# Side-chain substitutions in a minibinder against an M15 family peptidase

Target, an M15 family peptidase from Cytophagales (possibly one domain of it): MPSSRNIADAVVTLQRAWLFLKQEYNSRYPSDPVVMLTEVHRPAEVQRAYYAQGRQKLSIVNRLRQGAGLSVISEAENRRKVTFKQPGTSKHEKMPSQAFDIAFRNPDGTLNWDEKYFDRAARIIRERFPNVTWGADWDRDGRSDDEKFVDRPHFEV

Starting minibinder, 75 residues: MTPKERLDKLDESYDLHAELMIKLEDKGASAKEIRALLKPFRDEQNEIVRLYDGGDFKEVEKRIIKLNFLMKQLI

A model of the two together, with the target as the first chain:
């Protein structure tokens, strides 16, 4: 099964954080691109396929992707890692999910990856939900892990 | 309905479901009780997503409007 965009698949703390973010972002930045959820629950087979991207041969990656219900990718797409979380370690894999990812959609439907929008979203969430970890501020000791990864779309508990 | 409107209605459905879960938690229901009570809405959301992926957009539109209306009555 592919990943879910349904916030109800997340723990209630994240449901509250998402609803608060959406309300406040729309109120404070009505001219910005629209904040949206891109992923909530990620099945373990999907995480396994994602982890293999950029790490294994295309034929193996595409076998894993098809087994997870995903479309195949190209060689060019398989040159880039899309996650540093090993299978079984992503908070997205929990049910209910302990993570969600966001993006911003322009009026023409394209996605806007400008860092400032994610920074604004993170600030809003921190105001009410200081226990939610942002993927660009893994915290706690000022580091995320030894592989150094910044994931501005990502929020977890 | 336009493609954007269909996606907006689906996202609205997800938000409504979360509002119901939060309301039930605030009233003291356990996570298990909440998921059992709201399972019919979750099952309908899953079916709507399946229909959406299969391109049956007229059926999606009918079902999502009804689903969102029902959840709004409980908020």
């Amino acid at each position: 099964m592919p990943s879910s965009r349904n916030i109800a698949d997340a723990v209630v703390t994240l449901q509250r954080a998402w609803l608060f973010l959406k309300q406040e972002y729309n109120s404070r930045y009505p001219s910005d691109p629209v904040v949206m959820l891109t992923e909530v629950h990620r099945p373990a087979e999907v995480q396994r396929a994602y982890y293999a991207q950029g790490r294994q041969k295309l034929s193996i990656v595409n076998r894993l992707r098809q087994g997870a219900g995903l479309s195949v990718i190209s060689e060019a797409e398989n040159r880039r890692k899309v996650t540093f979380k090993q299978p079984g370690t992503s908070k997205h894999e929990k049910m209910p999910s302990q993570a969600f990812d966001i993006a911003f959609r322009n009026p023409d439907g394209t996605l806007n990856w400008d860092e400032k929008y994610f920074d604004r979203a993170a600030r809003i969430i921190r105001e009410r939900f200081p226990n939610v970890t942002w993927g660009a501020d893994w915290d706690r000791d000022g580091r995320s892990d030894d592989e150094k990864f910044v994931d501005r779309p990502h929020f977890e508990v | 309905m336009t493609p954007k409107e269909r996606l907006d209605k689906l996202d609205e459905s997800y938000d409504l479901h979360a509002e119901l879960m939060i309301k039930l938690e605030d009233k003291g229901a356990s996570a298990k009780e909440i998921r059992a009570l709201l399972k019919p809405f979750r099952d309908e959301q899953n079916e709507i997503v399946r229909l959406y992926d299969g391109g049956d957009f007229k059926e999606v539109e009918k079902r999502i409007i009804k689903l969102n209306f029902l959840m709004k009555q409980l908020i």

The site combined the target's helical residues Ile7 to Asp9, Val12, Gln15, Arg16, Trp18, Leu19 and Lys22 with nearby loops and strands, including Arg5, Asn6, Pro96 and Arg105. The binder met it mainly through helix 1, supported by helix 2.

All structures and binding effects here were computed, not measured. Each variant carried one binder substitution and was compared with the reference, meaning the best design up to that point.

## 1. p.Met21His

Met21, in binder helix 1, rested against target Ala8. The histidine variant ranked better and became the reference. His21 packed against target Gln15 and hydrogen-bonded to it, while binder Ala18 gained contact with target Leu19 and binder Arg35 left target Pro96. A polar ring plausibly suited the glutamine, though the other shifts may have contributed.

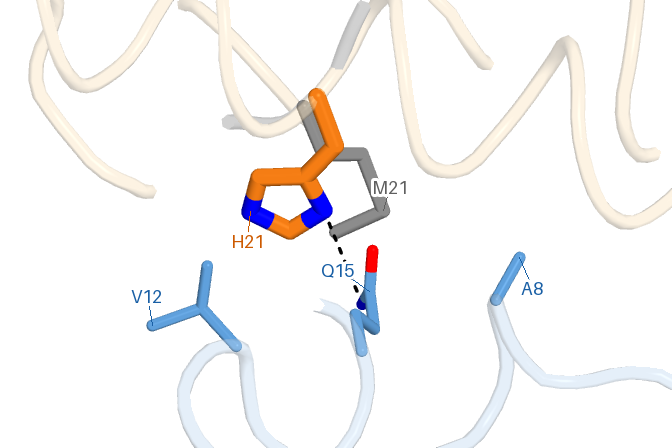
p.Met21His beside target Ala8, Val12 and Gln15, with the old side chain gray, the new one orange and target residues blue. The close-ups each come from a single predicted structure, whose polar contacts are dashed; only those that persist from model to model count as bonds in the text.

## 2. p.Asp11Val

Asp11, in helix 1, formed a salt bridge with target Arg5. With valine, the modelled interface deteriorated. Val11 found no lasting partner, probably because a short hydrocarbon cannot replace a carboxylate's attraction to arginine.

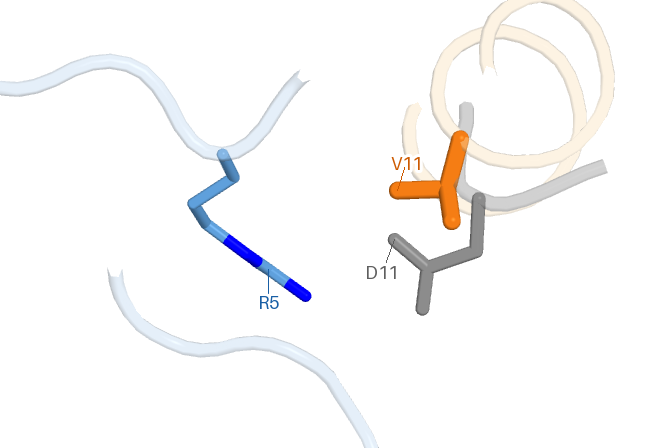
p.Asp11Val shown with target Arg5.

## 3. p.Lys4Ile

Lys4, early in helix 1, only grazed target Arg105. The calculation strongly favored isoleucine, which was carried forward. Ile4 brushed target Arg105, Pro107, Asp108 and Gly109, and binder His21 lost its hydrogen bond to target Gln15. Such light contacts hardly explain so large a gain, but removing a positive charge near Arg105 may have helped.

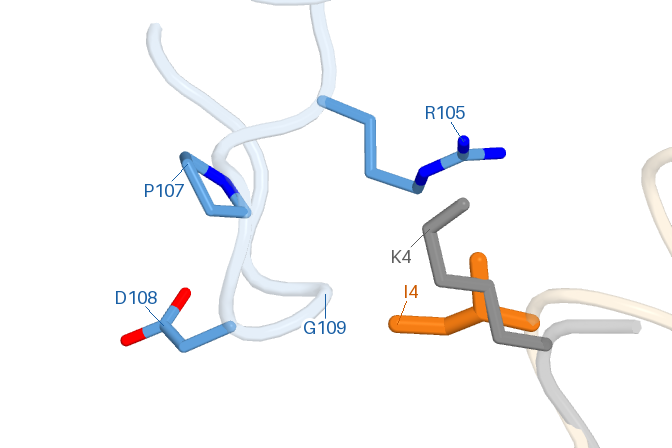
p.Lys4Ile near target Arg105, Pro107, Asp108 and Gly109.

## 4. p.Ile4Asp

Ile4 lay lightly against target Arg105 and the Pro107 to Gly109 loop. The aspartate variant was expected to be a weaker binder. Asp4 kept just a faint touch on target Gly109 and did not pair with Arg105. Lost nonpolar surface, or repulsion from target Asp108, could account for this.

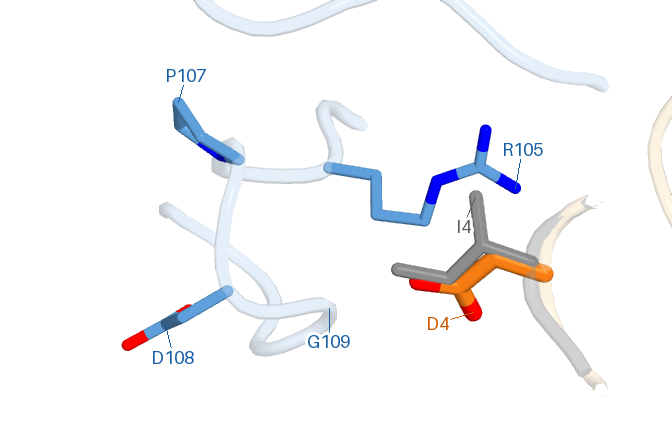
p.Ile4Asp near target Arg105, Pro107, Asp108 and Gly109.

## 5. p.Asp15Phe

Binder Asp15, in helix 1, hydrogen-bonded to target Trp18, packed against Leu19 and made a salt bridge with Lys22. Phenylalanine ranked far worse. The complex could not be modelled reliably, leaving no new contacts to interpret. A bulky ring lacking hydrogen-bonding groups presumably could not satisfy the tryptophan NH or the lysine charge.

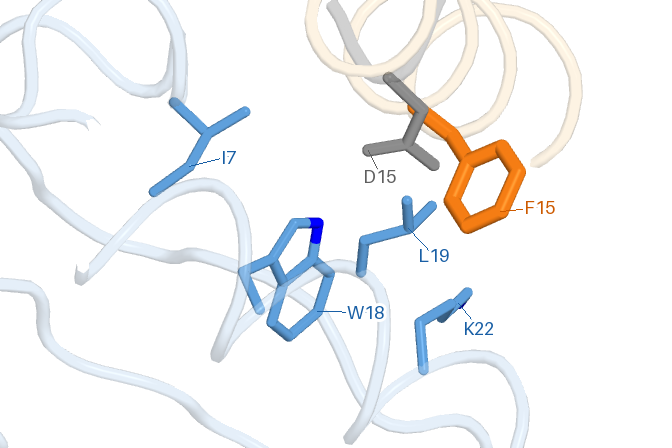
p.Asp15Phe with target Ile7, Trp18, Leu19 and Lys22.

## 6. p.Asp8Gln

In the reference, Asp8 of helix 1 was salt-bridged to target Arg105. Glutamine was disfavored by the calculation. Gln8 held no persistent contact with the target, suggesting that a neutral amide was no substitute for the negative charge.

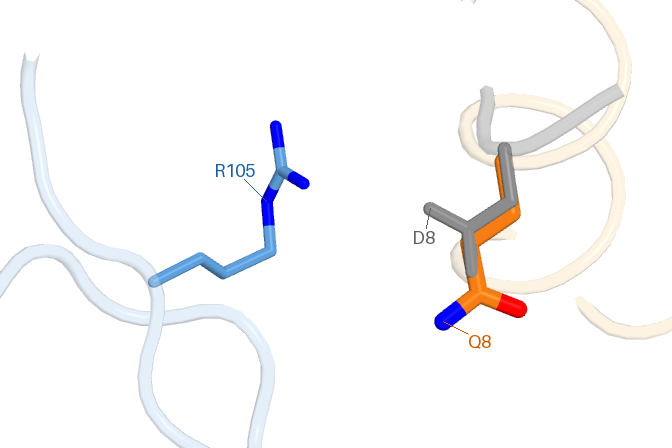
p.Asp8Gln shown with target Arg105.

## 7. p.Ile4Phe

Ile4 skimmed target Arg105, Pro107, Asp108 and Gly109. Phenylalanine in its place ranked worse. The ring settled against target Asp108 and Gly109, but the light contacts with Arg105 and Pro107 disappeared. A large, flat side chain may have fitted this loop less well than an aliphatic one.

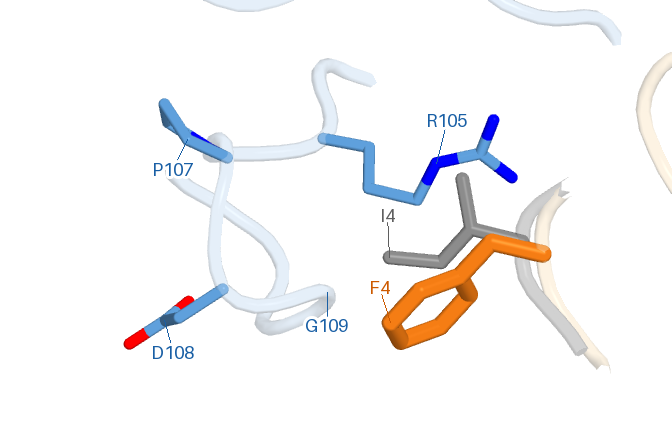
p.Ile4Phe near target Arg105, Pro107, Asp108 and Gly109.

## 8. p.Ala18Leu

Binder Ala18, in helix 1, sat against target Gln15. The leucine variant was expected to be a much weaker binder, and no dependable binding arrangement emerged. The helices probably approached too closely here to admit more than a very small side chain.

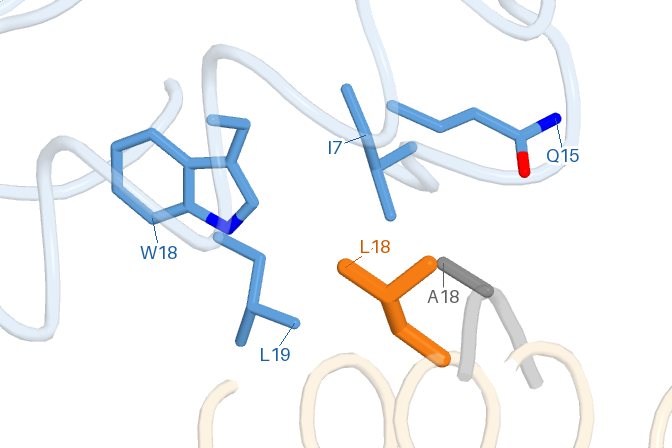
p.Ala18Leu with target Ile7, Gln15, Trp18 and Leu19.

## 9. p.Tyr14Glu

Tyr14, in helix 1, lay across target Arg5 and Asn6. The modelled interface deteriorated sharply with glutamate. Glu14 retained Asn6 but lost Arg5, despite their opposite charges. The ring's broad surface, which can stack against arginine, seems to have mattered more than charge matching.

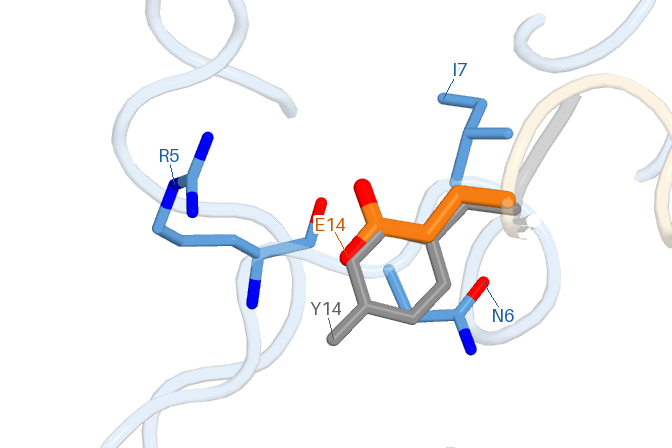
p.Tyr14Glu beside target Arg5, Asn6 and Ile7.

## 10. p.Tyr14Thr

Threonine was next to replace the tyrosine covering target Arg5 and Asn6. This variant ranked worse, though the drop was smaller than with glutamate. Thr14 likewise touched only Asn6. It was probably too short to reach Arg5, but avoided placing a charge in the interface.

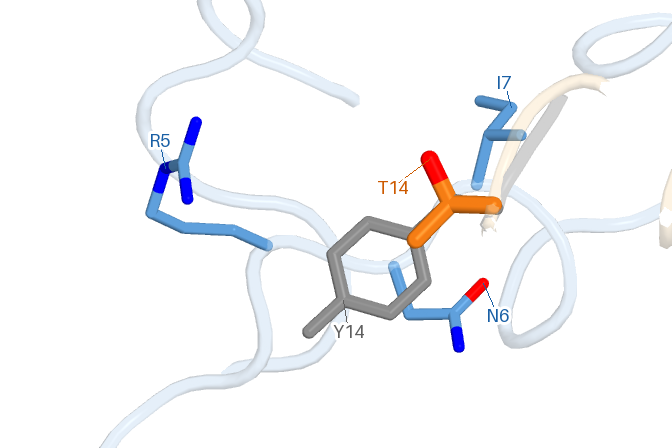
p.Tyr14Thr beside target Arg5, Asn6 and Ile7.

## 11. p.Asp8Glu

Here the aspartate paired with target Arg105 was lengthened by one methylene. The ranking hardly moved, and the reference kept Asp8. Glu8 preserved the salt bridge. Taken with the glutamine result, this suggested that charge counted for more than exact length.

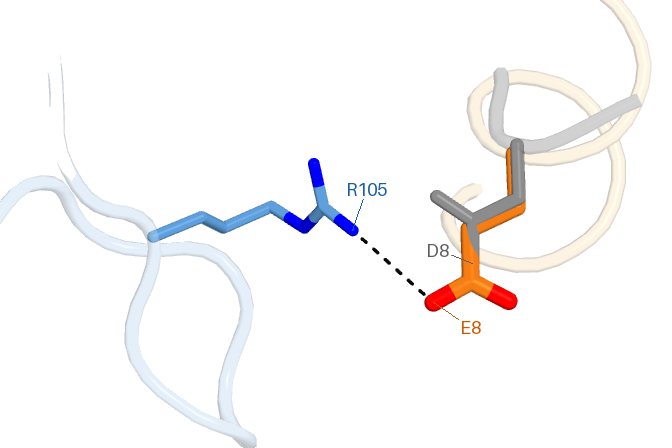
p.Asp8Glu shown with target Arg105.

## 12. p.Ala18Asn

Binder Ala18, tucked against target Gln15, was changed to asparagine. The calculation heavily disfavored it, and the binder's placement became uncertain. Since polar asparagine and nonpolar leucine fared alike, added bulk was the likeliest shared problem.

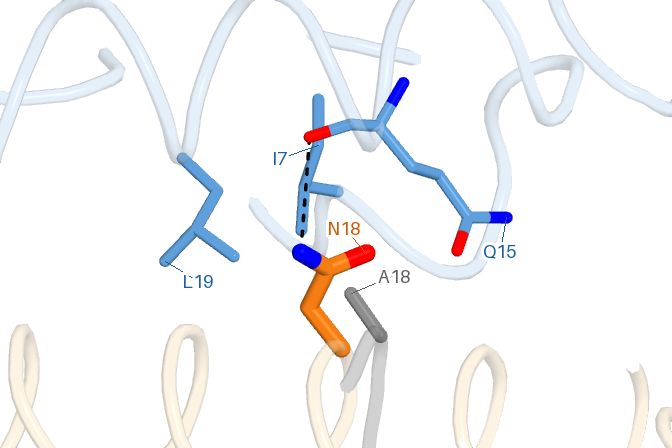
p.Ala18Asn with target Ile7, Gln15 and Leu19.

## 13. p.Asp26Leu

Asp26, late in helix 1, made a salt bridge with target Arg16. The leucine variant was expected to be a weaker binder. Leu26 scarcely reached the arginine. The lost bridge need not have been the cause, as leaving a hydrophobic side chain poorly buried in polar surroundings could itself be costly.

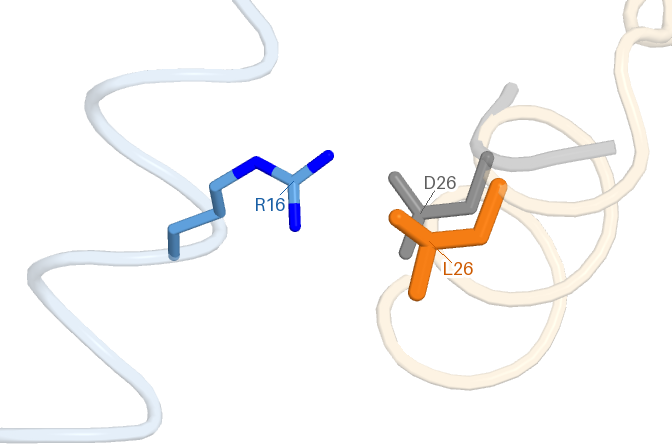
p.Asp26Leu shown with target Arg16.

## 14. p.Arg42Lys

From helix 2, Arg42 formed a salt bridge with target Asp9. With lysine the modelled interface improved, and this variant became the reference. Lys42 kept the bridge, and binder His21 regained its packing against target Gln15. The slimmer side chain may have let the binder settle differently, but the contacts did not establish that.

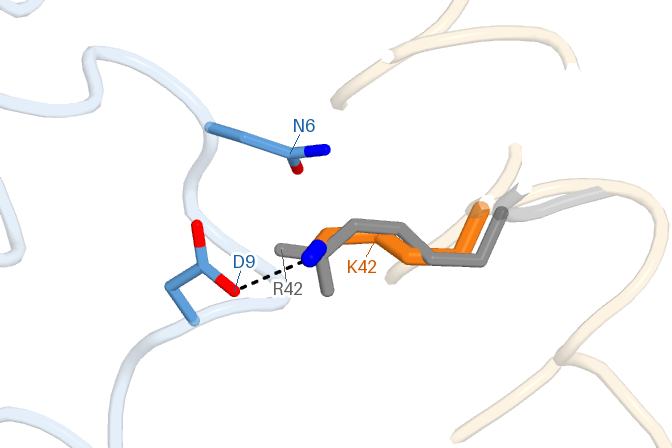
p.Arg42Lys beside target Asn6 and Asp9.

## 15. p.Tyr14Lys

Tyr14 still rested on target Arg5 and Asn6. Lysine at this position ranked far worse, yielding no trustworthy model of the complex. It removed the ring and introduced a positive charge near Arg5, and both changes probably hurt.

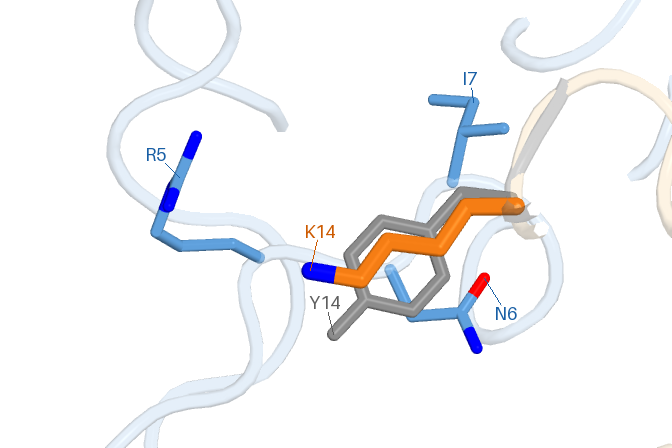
p.Tyr14Lys beside target Arg5, Asn6 and Ile7.

## 16. p.Glu25Arg

Glu25, in helix 1, leaned on target Val12 and was salt-bridged to target Arg16. Reversing its charge left the predicted binding about the same, so the reference stood. Arg25 still packed against Val12, although it put a like charge near Arg16, and binder Ala18 lost contact with target Leu19. The tolerance suggested that this bridge contributed little.

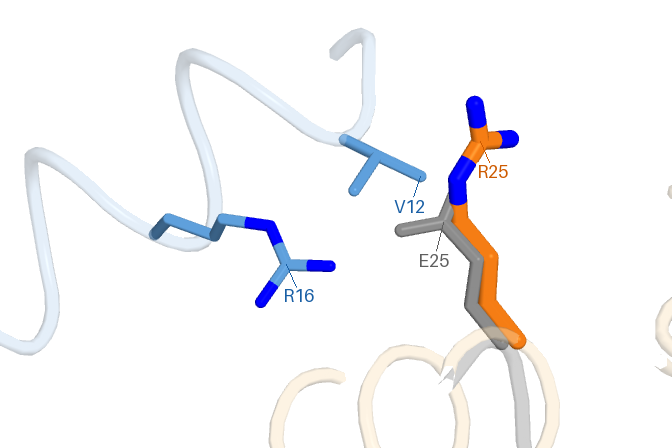
p.Glu25Arg with target Val12 and Arg16.

## 17. p.Asp26Ser

Asp26, the other acidic partner of target Arg16, was shortened to serine. The calculation showed no clear preference, and aspartate was retained. Ser26 made no stable target contact, so this bridge also looked dispensable. Leucine's earlier penalty therefore more likely reflected its bulk or hydrophobicity.

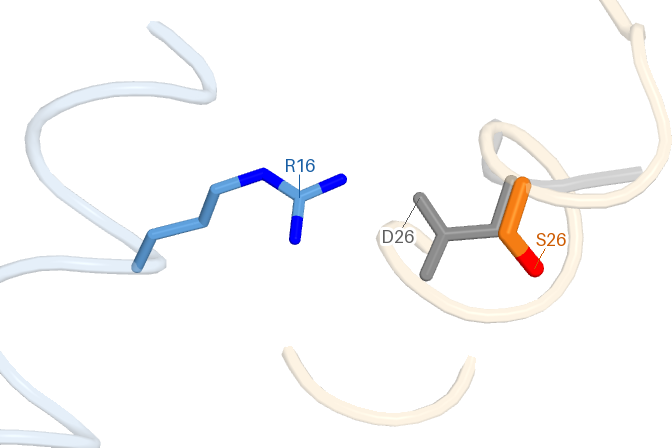
p.Asp26Ser shown with target Arg16.

## 18. p.Glu19Asp

Binder Glu19, in helix 1, had only glancing contact with target Leu19. Aspartate ranked about level and was not adopted. Its contact was just as marginal, as might be expected for a conservative change at the edge of an interface.

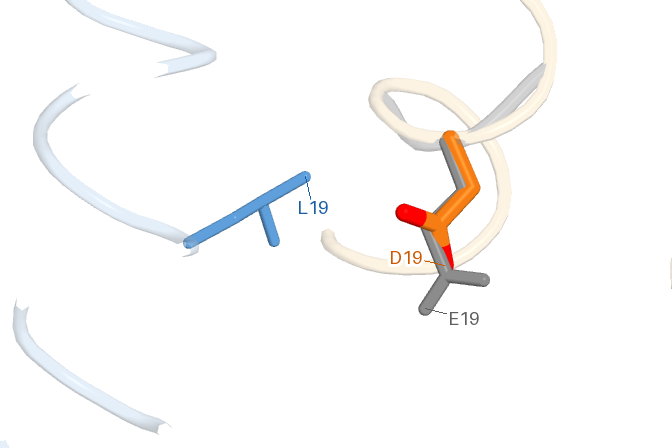
p.Glu19Asp shown with target Leu19.

## 19. p.Ile4Leu

Ile4, loosely touching target Arg105 and the Pro107 to Gly109 loop, was exchanged for its isomer. Predicted binding was essentially unchanged, and isoleucine stayed. Leu4 packed against target Arg105 and Gly109, suggesting that either medium-sized aliphatic side chain suited this spot.

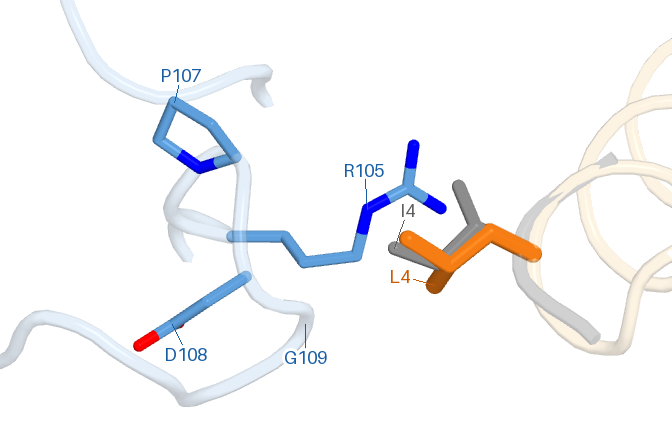
p.Ile4Leu near target Arg105, Pro107, Asp108 and Gly109.

## What this target wants from a binder

The best design combined p.Lys4Ile, p.Met21His and p.Arg42Lys. It ranked far better than the start, and its interface was predicted with confidence.

Final sequence: MTPIERLDKLDESYDLHAELHIKLEDKGASAKEIRALLKPFKDEQNEIVRLYDGGDFKEVEKRIIKLNFLMKQLI

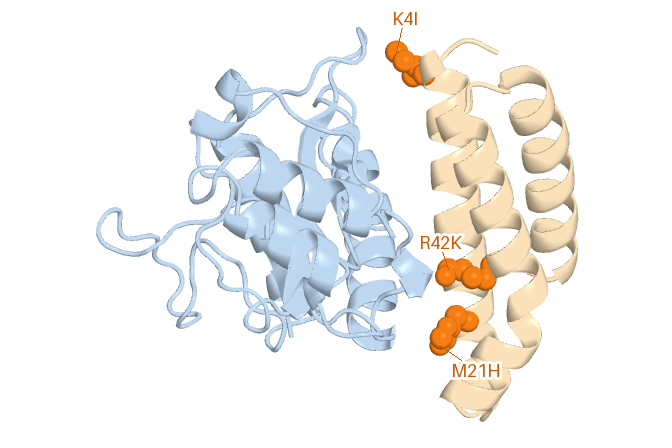
The final complex, with the target pale blue, the binder pale orange and side chains that differ from the start as orange spheres.

The predictions favored a core on binder helix 1: Tyr14 over target Arg5 and Asn6, Asp15 against target Trp18, Leu19 and Lys22, and a tiny Ala18 facing target Gln15 and Leu19. Every substitution at these positions was disfavored, usually heavily.

Around that core, the calculation preferred acids at binder positions 8 and 11, opposite target Arg105 and Arg5, with either aspartate or glutamate serving at 8. It also favored isoleucine or leucine at 4, histidine over methionine at 21, and lysine over arginine at 42, opposite target Asp9. The bridges from binder positions 25 and 26 to target Arg16 each appeared expendable, though they were never removed together. Binder His17, Ile22, Arg35 and Gln45 also contacted the target but were not varied.

On these predictions, the changes to avoid are losing the ring at binder position 14, putting a bulky hydrophobe at 15 or 26, enlarging 18, neutralizing 8 or 11, and placing a charged or aromatic side chain at 4.